The target is a carrier domain-containing protein from Vibrionaceae.

Target sequence: MFSVIVEIISKIKNDPSLIKIATPESHLIEDLNLDSLDIIDFLLELEVAFDLKFDFDKIDFSMMESIHALQAFIEQEKERSATA

Starting binder: SPALRRAVDVQVRRVKLYERYVREENPSPKMLEKLIRRIDRLIDTFQELIEEVEEEGEDPEEDEKLIEQAEKGIEKLKKLKKRIKEILAQ

In silico complex, binder last:
Amino acid sequence: MFSVIVEIISKIKNDPSLIKIATPESHLIEDLNLDSLDIIDFLLELEVAFDLKFDFDKIDFSMMESIHALQAFIEQEKERSATA
Amino acid sequence: SPALRRAVDVQVRRVKLYERYVREENPSPKMLEKLIRRIDRLIDTFQELIEEVEEEGEDPEEDEKLIEQAEKGIEKLKKLKKRIKEILAQ
Repeated sequence: MFSVIVEIISKIKNDPSLIKIATPESHLIEDLNLDSLDIIDFLLELEVAFDLKFDFDKIDFSMMESIHALQAFIEQEKERSATA
Repeated sequence: SPALRRAVDVQVRRVKLYERYVREENPSPKMLEKLIRRIDRLIDTFQELIEEVEEEGEDPEEDEKLIEQAEKGIEKLKKLKKRIKEILAQ
């Protein structure tokens, strides 16, 4: 999961060095520099990669505080989808 | 095909979010230039999806609907790009 997330960010930013720089503790906005447009593309790519459908009006941006927090959010969404 | 329907639906959602972004976020000229490049890429993506539906489609009625949605997406993107260029020219 970590590698898939970082590959998506690297593709959106067009910056392959992010694969080596990103850590589980990296803040997606402040450390990896996702801007407001990048976030739109990023969330849609996550939906495709993990077969999810986010409600963009209800997204809590606390999941952007670290890649680890984002992974936990994705795991929760996958579990809800599997049990629905 | 369900995969092609999903792919078209995701990109149609992207168009709506880009339109909302320009309308509601008042992006800087630098962000608008970046969006133009993403719009061009998305137009190419819709064109590739149309080709895939034409090659892989097994249901002519659904295929026609998917192609129509993709073509409408391209039309909206071209209009949005024109609007962005007008904003940048001010």

All structures and binding outcomes here are computer predictions, not measurements.

What does p.Val10Ala/p.Arg13Lys/p.Leu17Ala/p.Arg38Gly do to the starting binder's affinity for the target?

Prediction: Lowers it. On the binder's first helix, the small alanines at 10 and 17 only graze the target's hydrophobic Val48, Ile40 and Leu44. Lys13 keeps arginine's salt bridge to target Glu47, but on the second helix Gly38 gives up those to target Asp38 and Asp41. Lost packing and charge pairing probably both contribute. The starting design remains the incumbent, the best so far.

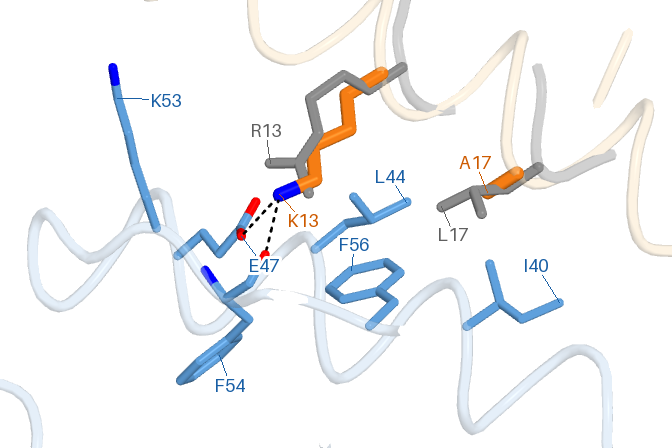
Binder p.Arg13Lys/p.Leu17Ala near target Ile40, Leu44, Glu47 and Phe56, with old side chains gray, new ones orange and target residues blue. Each close-up shows one of several predicted models, with close polar atoms joined by dashes; the description keeps to bonds found in a majority of the models.

Would p.Arg13Lys/p.Tyr21Trp/p.Leu42Ala/p.Asp44Val be preferred over the incumbent for engaging the target?

Prediction: Yes, it binds better. Binder Lys13 preserves the salt bridge to target Glu47 and the hydrogen bond to Phe54's backbone, and now lies against Leu44 as well as Phe56. Binder Trp21, like tyrosine, hydrogen-bonds to target Ser36 and covers Leu37 and Ile40. Binder positions 42 and 44 make no lasting contact before or after. Closer packing around target Leu44, which binder Val10 also reaches now, may help, but no single mutation can be credited. All four are carried forward in the new incumbent.

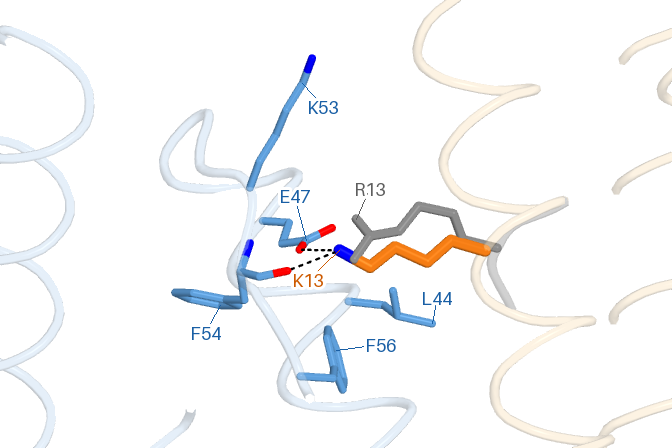
Binder p.Arg13Lys beside target Leu44, Glu47, Phe54 and Phe56.

Is p.Lys34Tyr a gain-of-affinity substitution?

Prediction: No, it reduces affinity. Lys34, on the binder's second helix, pairs with target Asp35 and Asp38 while resting against Leu37. Uncharged tyrosine forms neither salt bridge and only brushes Leu37, suggesting that this acidic patch needs a positive partner.

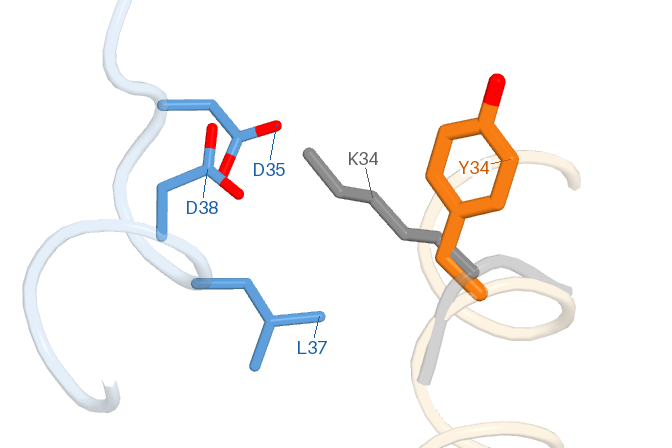
Binder p.Lys34Tyr beside target Asp35, Leu37 and Asp38.

Would you expect p.Arg6Asn to destabilise the binder–target complex?

Prediction: No, stability likely stays about the same. Arg6, early in the binder's first helix, forms a salt bridge with target Asp51 and hydrogen bonds to the backbone of Glu47 and Leu52. The shorter asparagine loses these and just skims target Asp51 and Lys53. The contacts do not explain why this costs so little. The incumbent keeps Arg6.

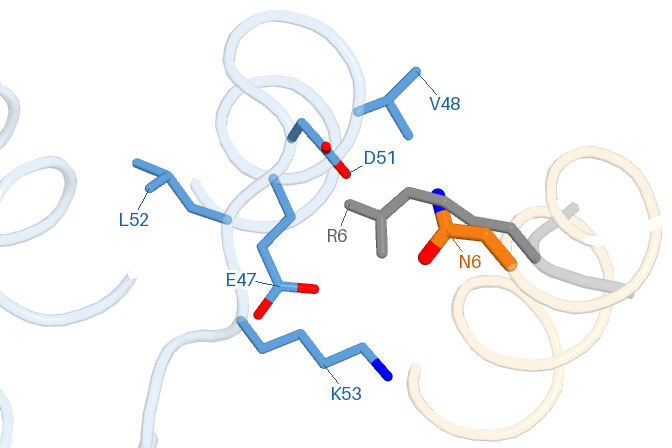
Binder p.Arg6Asn near target Glu47, Asp51, Leu52 and Lys53.

Does binding get worse or better with p.Arg6Leu/p.Arg20Ile/p.Met31Gln/p.Lys34His?

Prediction: Much worse, most likely. The binder loses its salt bridges from position 6 to target Asp51, from 20 to Asp57, and from 34 to Asp35 and Asp38. Binder Gln31 also drops methionine's contact with target Asp35. Removing three positive charges that face an acidic surface is a plausible cause, although the previous mutant suggests that Arg6 matters little alone.

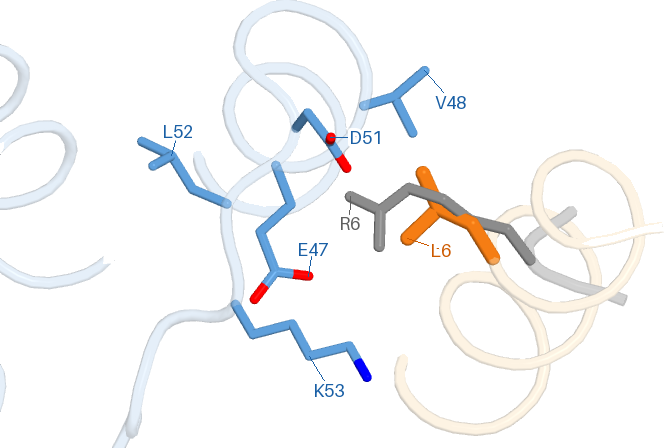
Binder p.Arg6Leu near target Glu47, Asp51 and Leu52.

Does p.Lys13Arg/p.Leu17Gln/p.Tyr18Arg/p.Glu25Leu hurt or help binding?

Prediction: Hurts. Binder Arg13 retains the polar contacts but no longer packs against target Leu44 and Phe56, and the polar Gln17 also loses Leu44. Binder Arg18 gains a salt bridge to target Asp41 at the cost of tyrosine's packing on Leu37 and Ile40, while binder Leu25 hardly reaches target Ser36. The new charge pair apparently cannot repay the lost hydrophobic cover.

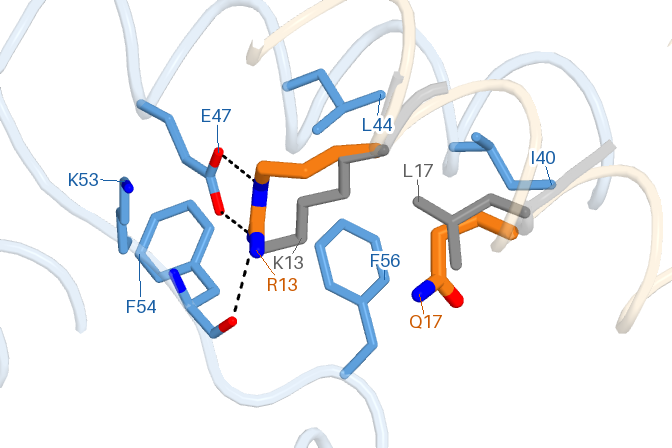
Binder p.Lys13Arg/p.Leu17Gln near target Ile40, Leu44, Glu47 and Phe56.

What does p.Lys13Arg/p.Arg14Gln/p.Glu25Asp/p.Lys34Ala do to affinity?

Prediction: Lowers it sharply. Binder Arg14 bridges target Asp41 and Glu45, whereas neutral glutamine offers only a hydrogen bond to Asp41, though it still touches Leu44. Binder Ala34 abandons target Asp35 and Asp38. Binder Arg13 trades packing on target Leu44 for Lys53, and binder Asp25 merely grazes target Ser36. Lost charge pairing on both helices is the likeliest explanation.

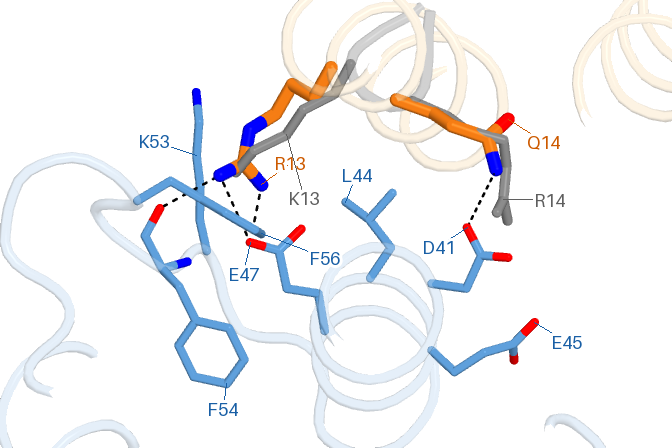
Binder p.Lys13Arg/p.Arg14Gln near target Asp41, Leu44, Glu45 and Glu47.

Would p.Arg6Ala/p.Arg14Tyr/p.Tyr18Ala/p.Lys34Met be preferred over the incumbent?

Prediction: No, the incumbent binds far better. The mutant cannot be placed reliably on the target, so its contacts are unknown. It lacks three positive side chains that paired with target carboxylates, as well as the ring that covered target Leu37 and Ile40. Together these losses may leave too little to hold it in position.

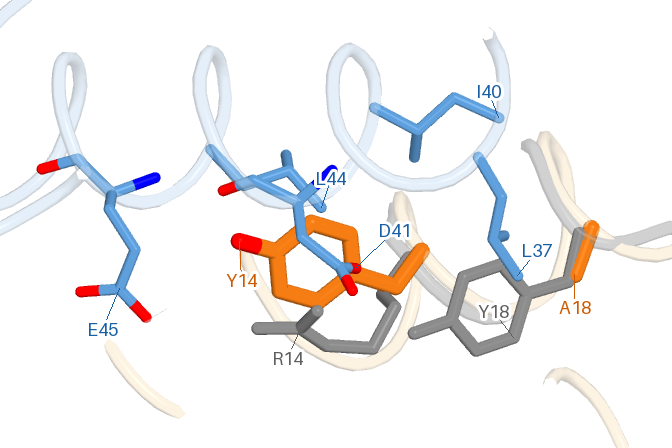
Binder p.Arg14Tyr/p.Tyr18Ala, laid onto the incumbent's pose, near target Leu37, Ile40, Asp41 and Glu45.

Is p.Lys34His a gain-of-affinity substitution?

Prediction: No, it reduces affinity. Histidine is shorter than lysine and mostly uncharged at neutral pH, and both salt bridges to target Asp35 and Asp38 disappear. As with tyrosine here, binder Arg38 picks up contacts with target Leu37, but these seem a poor substitute.

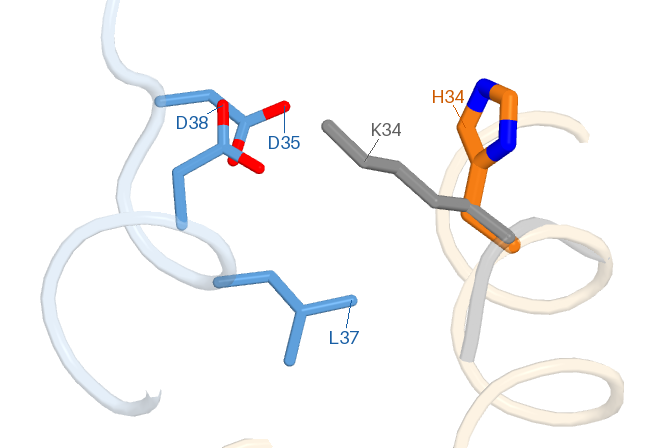
Binder p.Lys34His beside target Asp35, Leu37 and Asp38.

Would you expect p.Arg6His to destabilise the complex?

Prediction: No, the complex is likely stabilised. Binder His6 gives up the salt bridge to target Asp51, but keeps the backbone hydrogen bonds to Glu47 and Leu52 and packs against Asp51 and Lys53. Binder Arg38 also picks up a hydrogen bond to the backbone of target Ile12. Since asparagine is tolerated too, charge seems dispensable at position 6, and the ring's fit against this loop may supply the gain. His6 joins the incumbent.

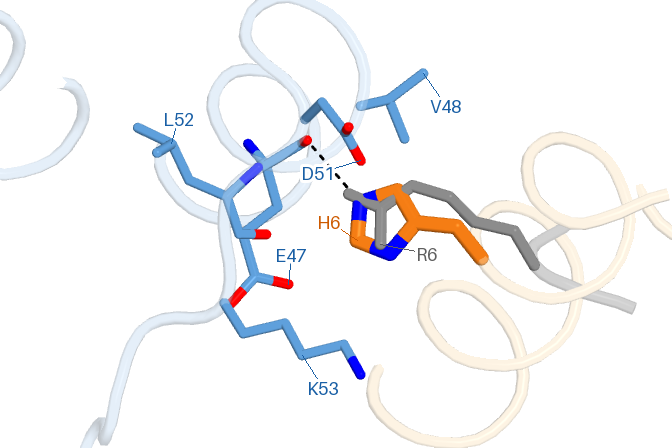
Binder p.Arg6His near target Glu47, Asp51, Leu52 and Lys53.

Does binding get worse or better with p.Val10Met/p.Lys13Ile/p.Arg14Met/p.Lys34Tyr?

Prediction: Much worse, most likely. No dependable binding arrangement emerges. The mutations remove the binder's charged partners for target Asp35, Asp38, Asp41, Glu45 and Glu47, and lengthen the side chain facing Leu44 and Val48. Added hydrophobicity seems unable to replace those salt bridges.

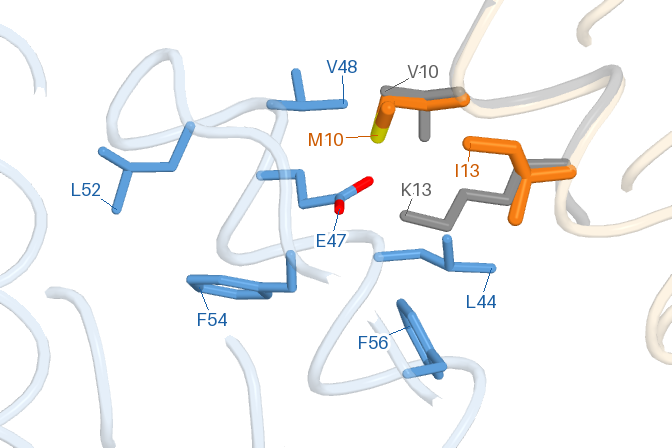
Binder p.Val10Met/p.Lys13Ile, laid onto the incumbent's pose, near target Leu44, Glu47, Val48 and Phe56.

Does p.Lys13Ile/p.Leu17Ala/p.Arg20Lys/p.Trp21Phe hurt or help binding?

Prediction: Hurts badly. Binder Ile13 keeps only target Leu44, losing Glu47, Phe54 and Phe56, and Ala17 scarcely reaches target Ile40. Binder Lys20, though still positive, fails to hold target Asp57. Binder Phe21 covers target Leu37 and Ile40 but has no donor for Ser36. The loss is probably cumulative along the first helix.

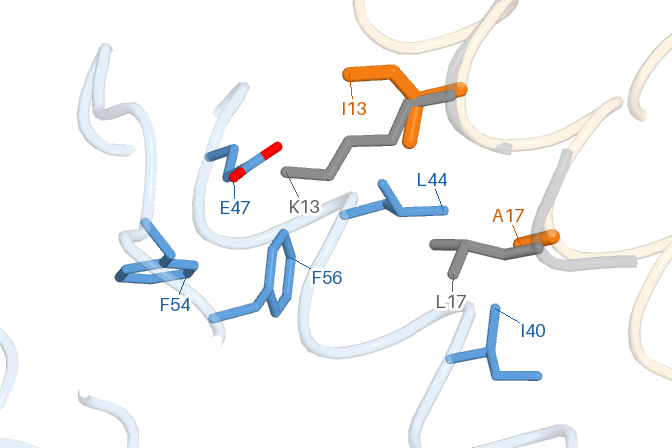
Binder p.Lys13Ile/p.Leu17Ala near target Ile40, Leu44, Glu47 and Phe56.

What does p.Glu25Val/p.Lys34Arg/p.Leu35Phe/p.Arg41Gly do to affinity?

Prediction: Lowers it. Binder Arg34 keeps both salt bridges but loses lysine's packing on target Leu37, which binder Phe35 contacts as leucine did. Binder Val25 only brushes target Ser36, and Gly41 loses a faint touch on target Ile12. These modest changes do not clearly explain the result, though glycine may weaken the second helix.

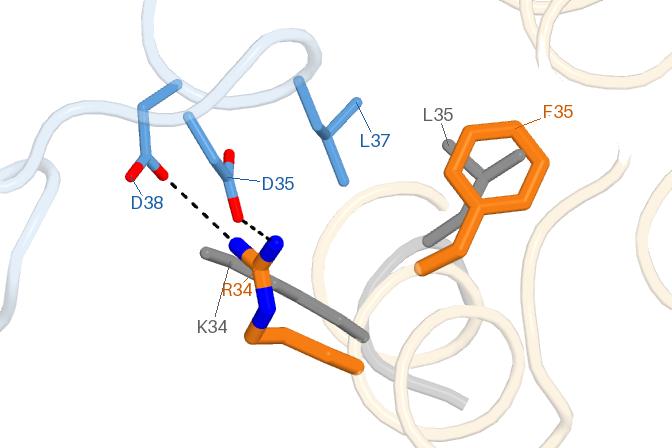
Binder p.Lys34Arg/p.Leu35Phe beside target Asp35, Leu37 and Asp38.

Would p.Lys13Arg/p.Met31Val/p.Lys34Glu/p.Leu35Val be preferred over the incumbent?

Prediction: No, the incumbent binds better. Binder Glu34 brings a negative charge to the position facing target Asp35 and Asp38, and makes no stable contact. The shorter valines at binder positions 31 and 35 lose target Asp35 and most of the contact with Leu37, respectively. Binder Arg13 exchanges packing on target Leu44 and Phe56 for Lys53. Charge repulsion and thinner packing could both contribute.

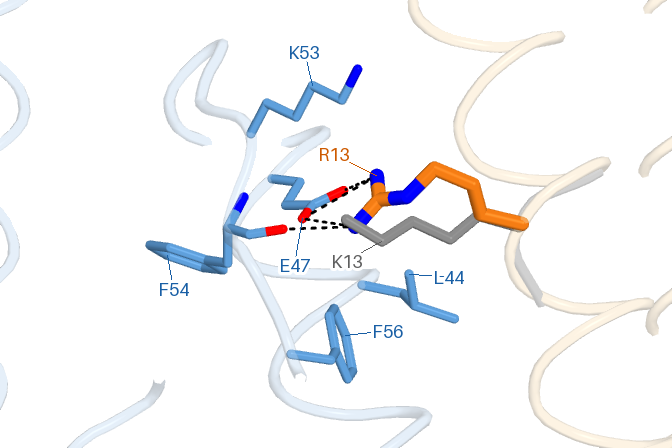
Binder p.Lys13Arg beside target Leu44, Glu47, Lys53 and Phe56.

Is p.Glu68Arg a gain-of-affinity substitution?

Prediction: No, affinity is essentially unchanged. Position 68 sits on the binder's third helix, and neither side chain engages the target. Positive charge seems useful only where it meets a partner. The incumbent keeps Glu68.

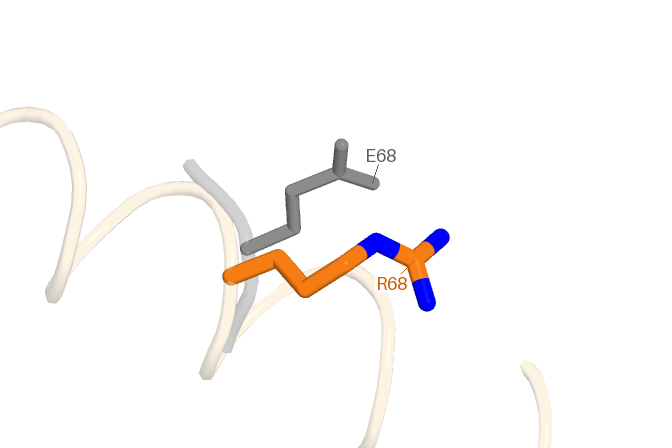
Binder p.Glu68Arg, with no target residue close enough to draw.

Would you expect p.Arg38His to destabilise the complex?

Prediction: Yes, the complex is likely destabilised. Binder Arg38 pairs with target Asp38 and Asp41 and hydrogen-bonds to Ile12's backbone. Histidine manages only a hydrogen bond to Asp41 and packing on Leu37, while binder Tyr18 loses its packing on target Asp41. Arginine's reach and charge appear to matter here.

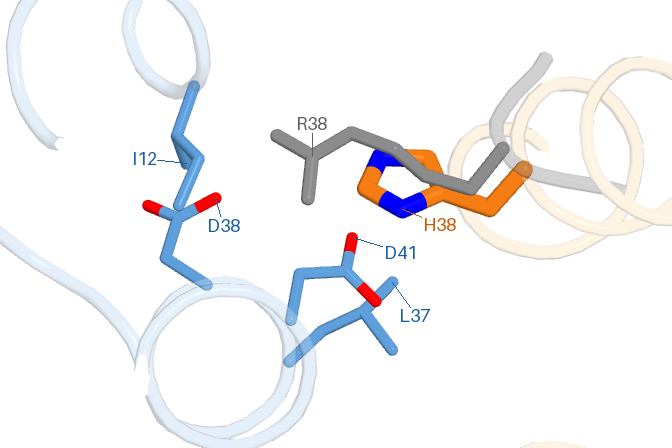
Binder p.Arg38His near target Ile12, Leu37, Asp38 and Asp41.

Does binding get worse or better with p.Val10Ile/p.Leu17Met/p.Arg38Glu/p.Arg41His?

Prediction: Much worse, most likely. The mutant has no trustworthy modelled position on the target. Binder positions 10 and 17 stay hydrophobic, and Arg41 had little contact to lose. The main suspect is binder Glu38, which would put a negative charge beside target Asp38 and Asp41, although it is not tested alone.

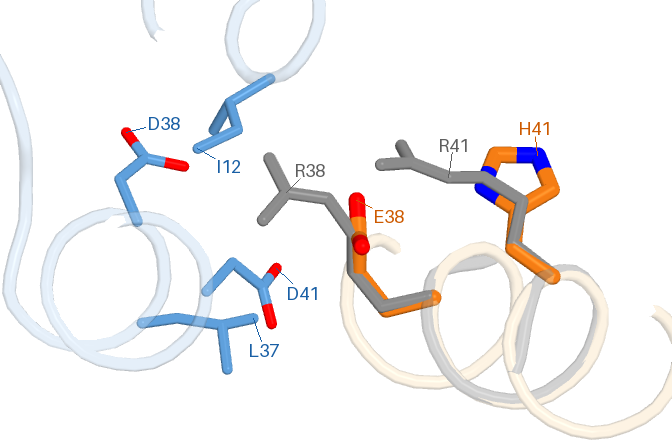
Binder p.Arg38Glu/p.Arg41His, laid onto the incumbent's pose, near target Ile12, Asp38 and Asp41.

The best design overall carries p.Arg6His/p.Arg13Lys/p.Tyr21Trp/p.Leu42Ala/p.Asp44Val. It is predicted to bind better than the start, with a confidently modelled interface.

Final binder: SPALRHAVDVQVKRVKLYERWVREENPSPKMLEKLIRRIDRAIVTFQELIEEVEEEGEDPEEDEKLIEQAEKGIEKLKKLKKRIKEILAQ

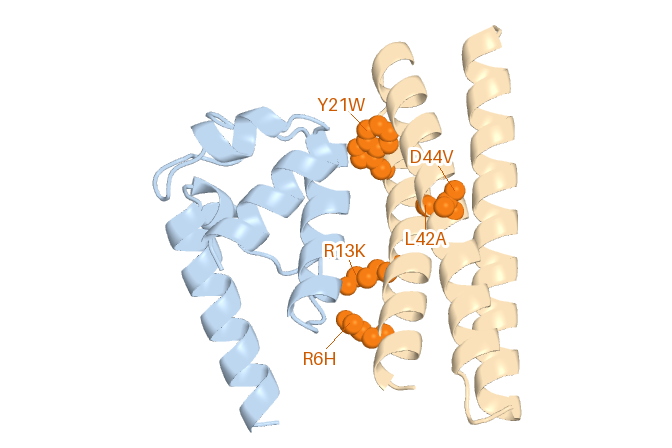
The final complex, with the target pale blue, the binder pale orange and side chains that differ from the start as orange spheres.

The predictions favor a binder that covers the target's hydrophobic Leu37, Ile40, Leu44, Val48 and Phe56 and meets the surrounding carboxylates with long, positive side chains. Single mutations give the firmest evidence: binder Lys34 for target Asp35 and Asp38, binder Arg38 for target Asp38 and Asp41, and binder His6 for packing and hydrogen bonding at the loop around target Asp51.

Combined mutants lend less direct support to binder Lys13, Arg14 and Arg20, which pair with target Glu47, Asp41 and Glu45, and Asp57, respectively. They also favor hydrophobic cover from binder Val10, Leu17 and Leu35, and aromatic hydrogen-bond donors at 18 and 21. Avoid neutral or acidic residues at binder positions 34 and 38, shrinking the side chains over the hydrophobic patch, and stripping several salt bridges at once.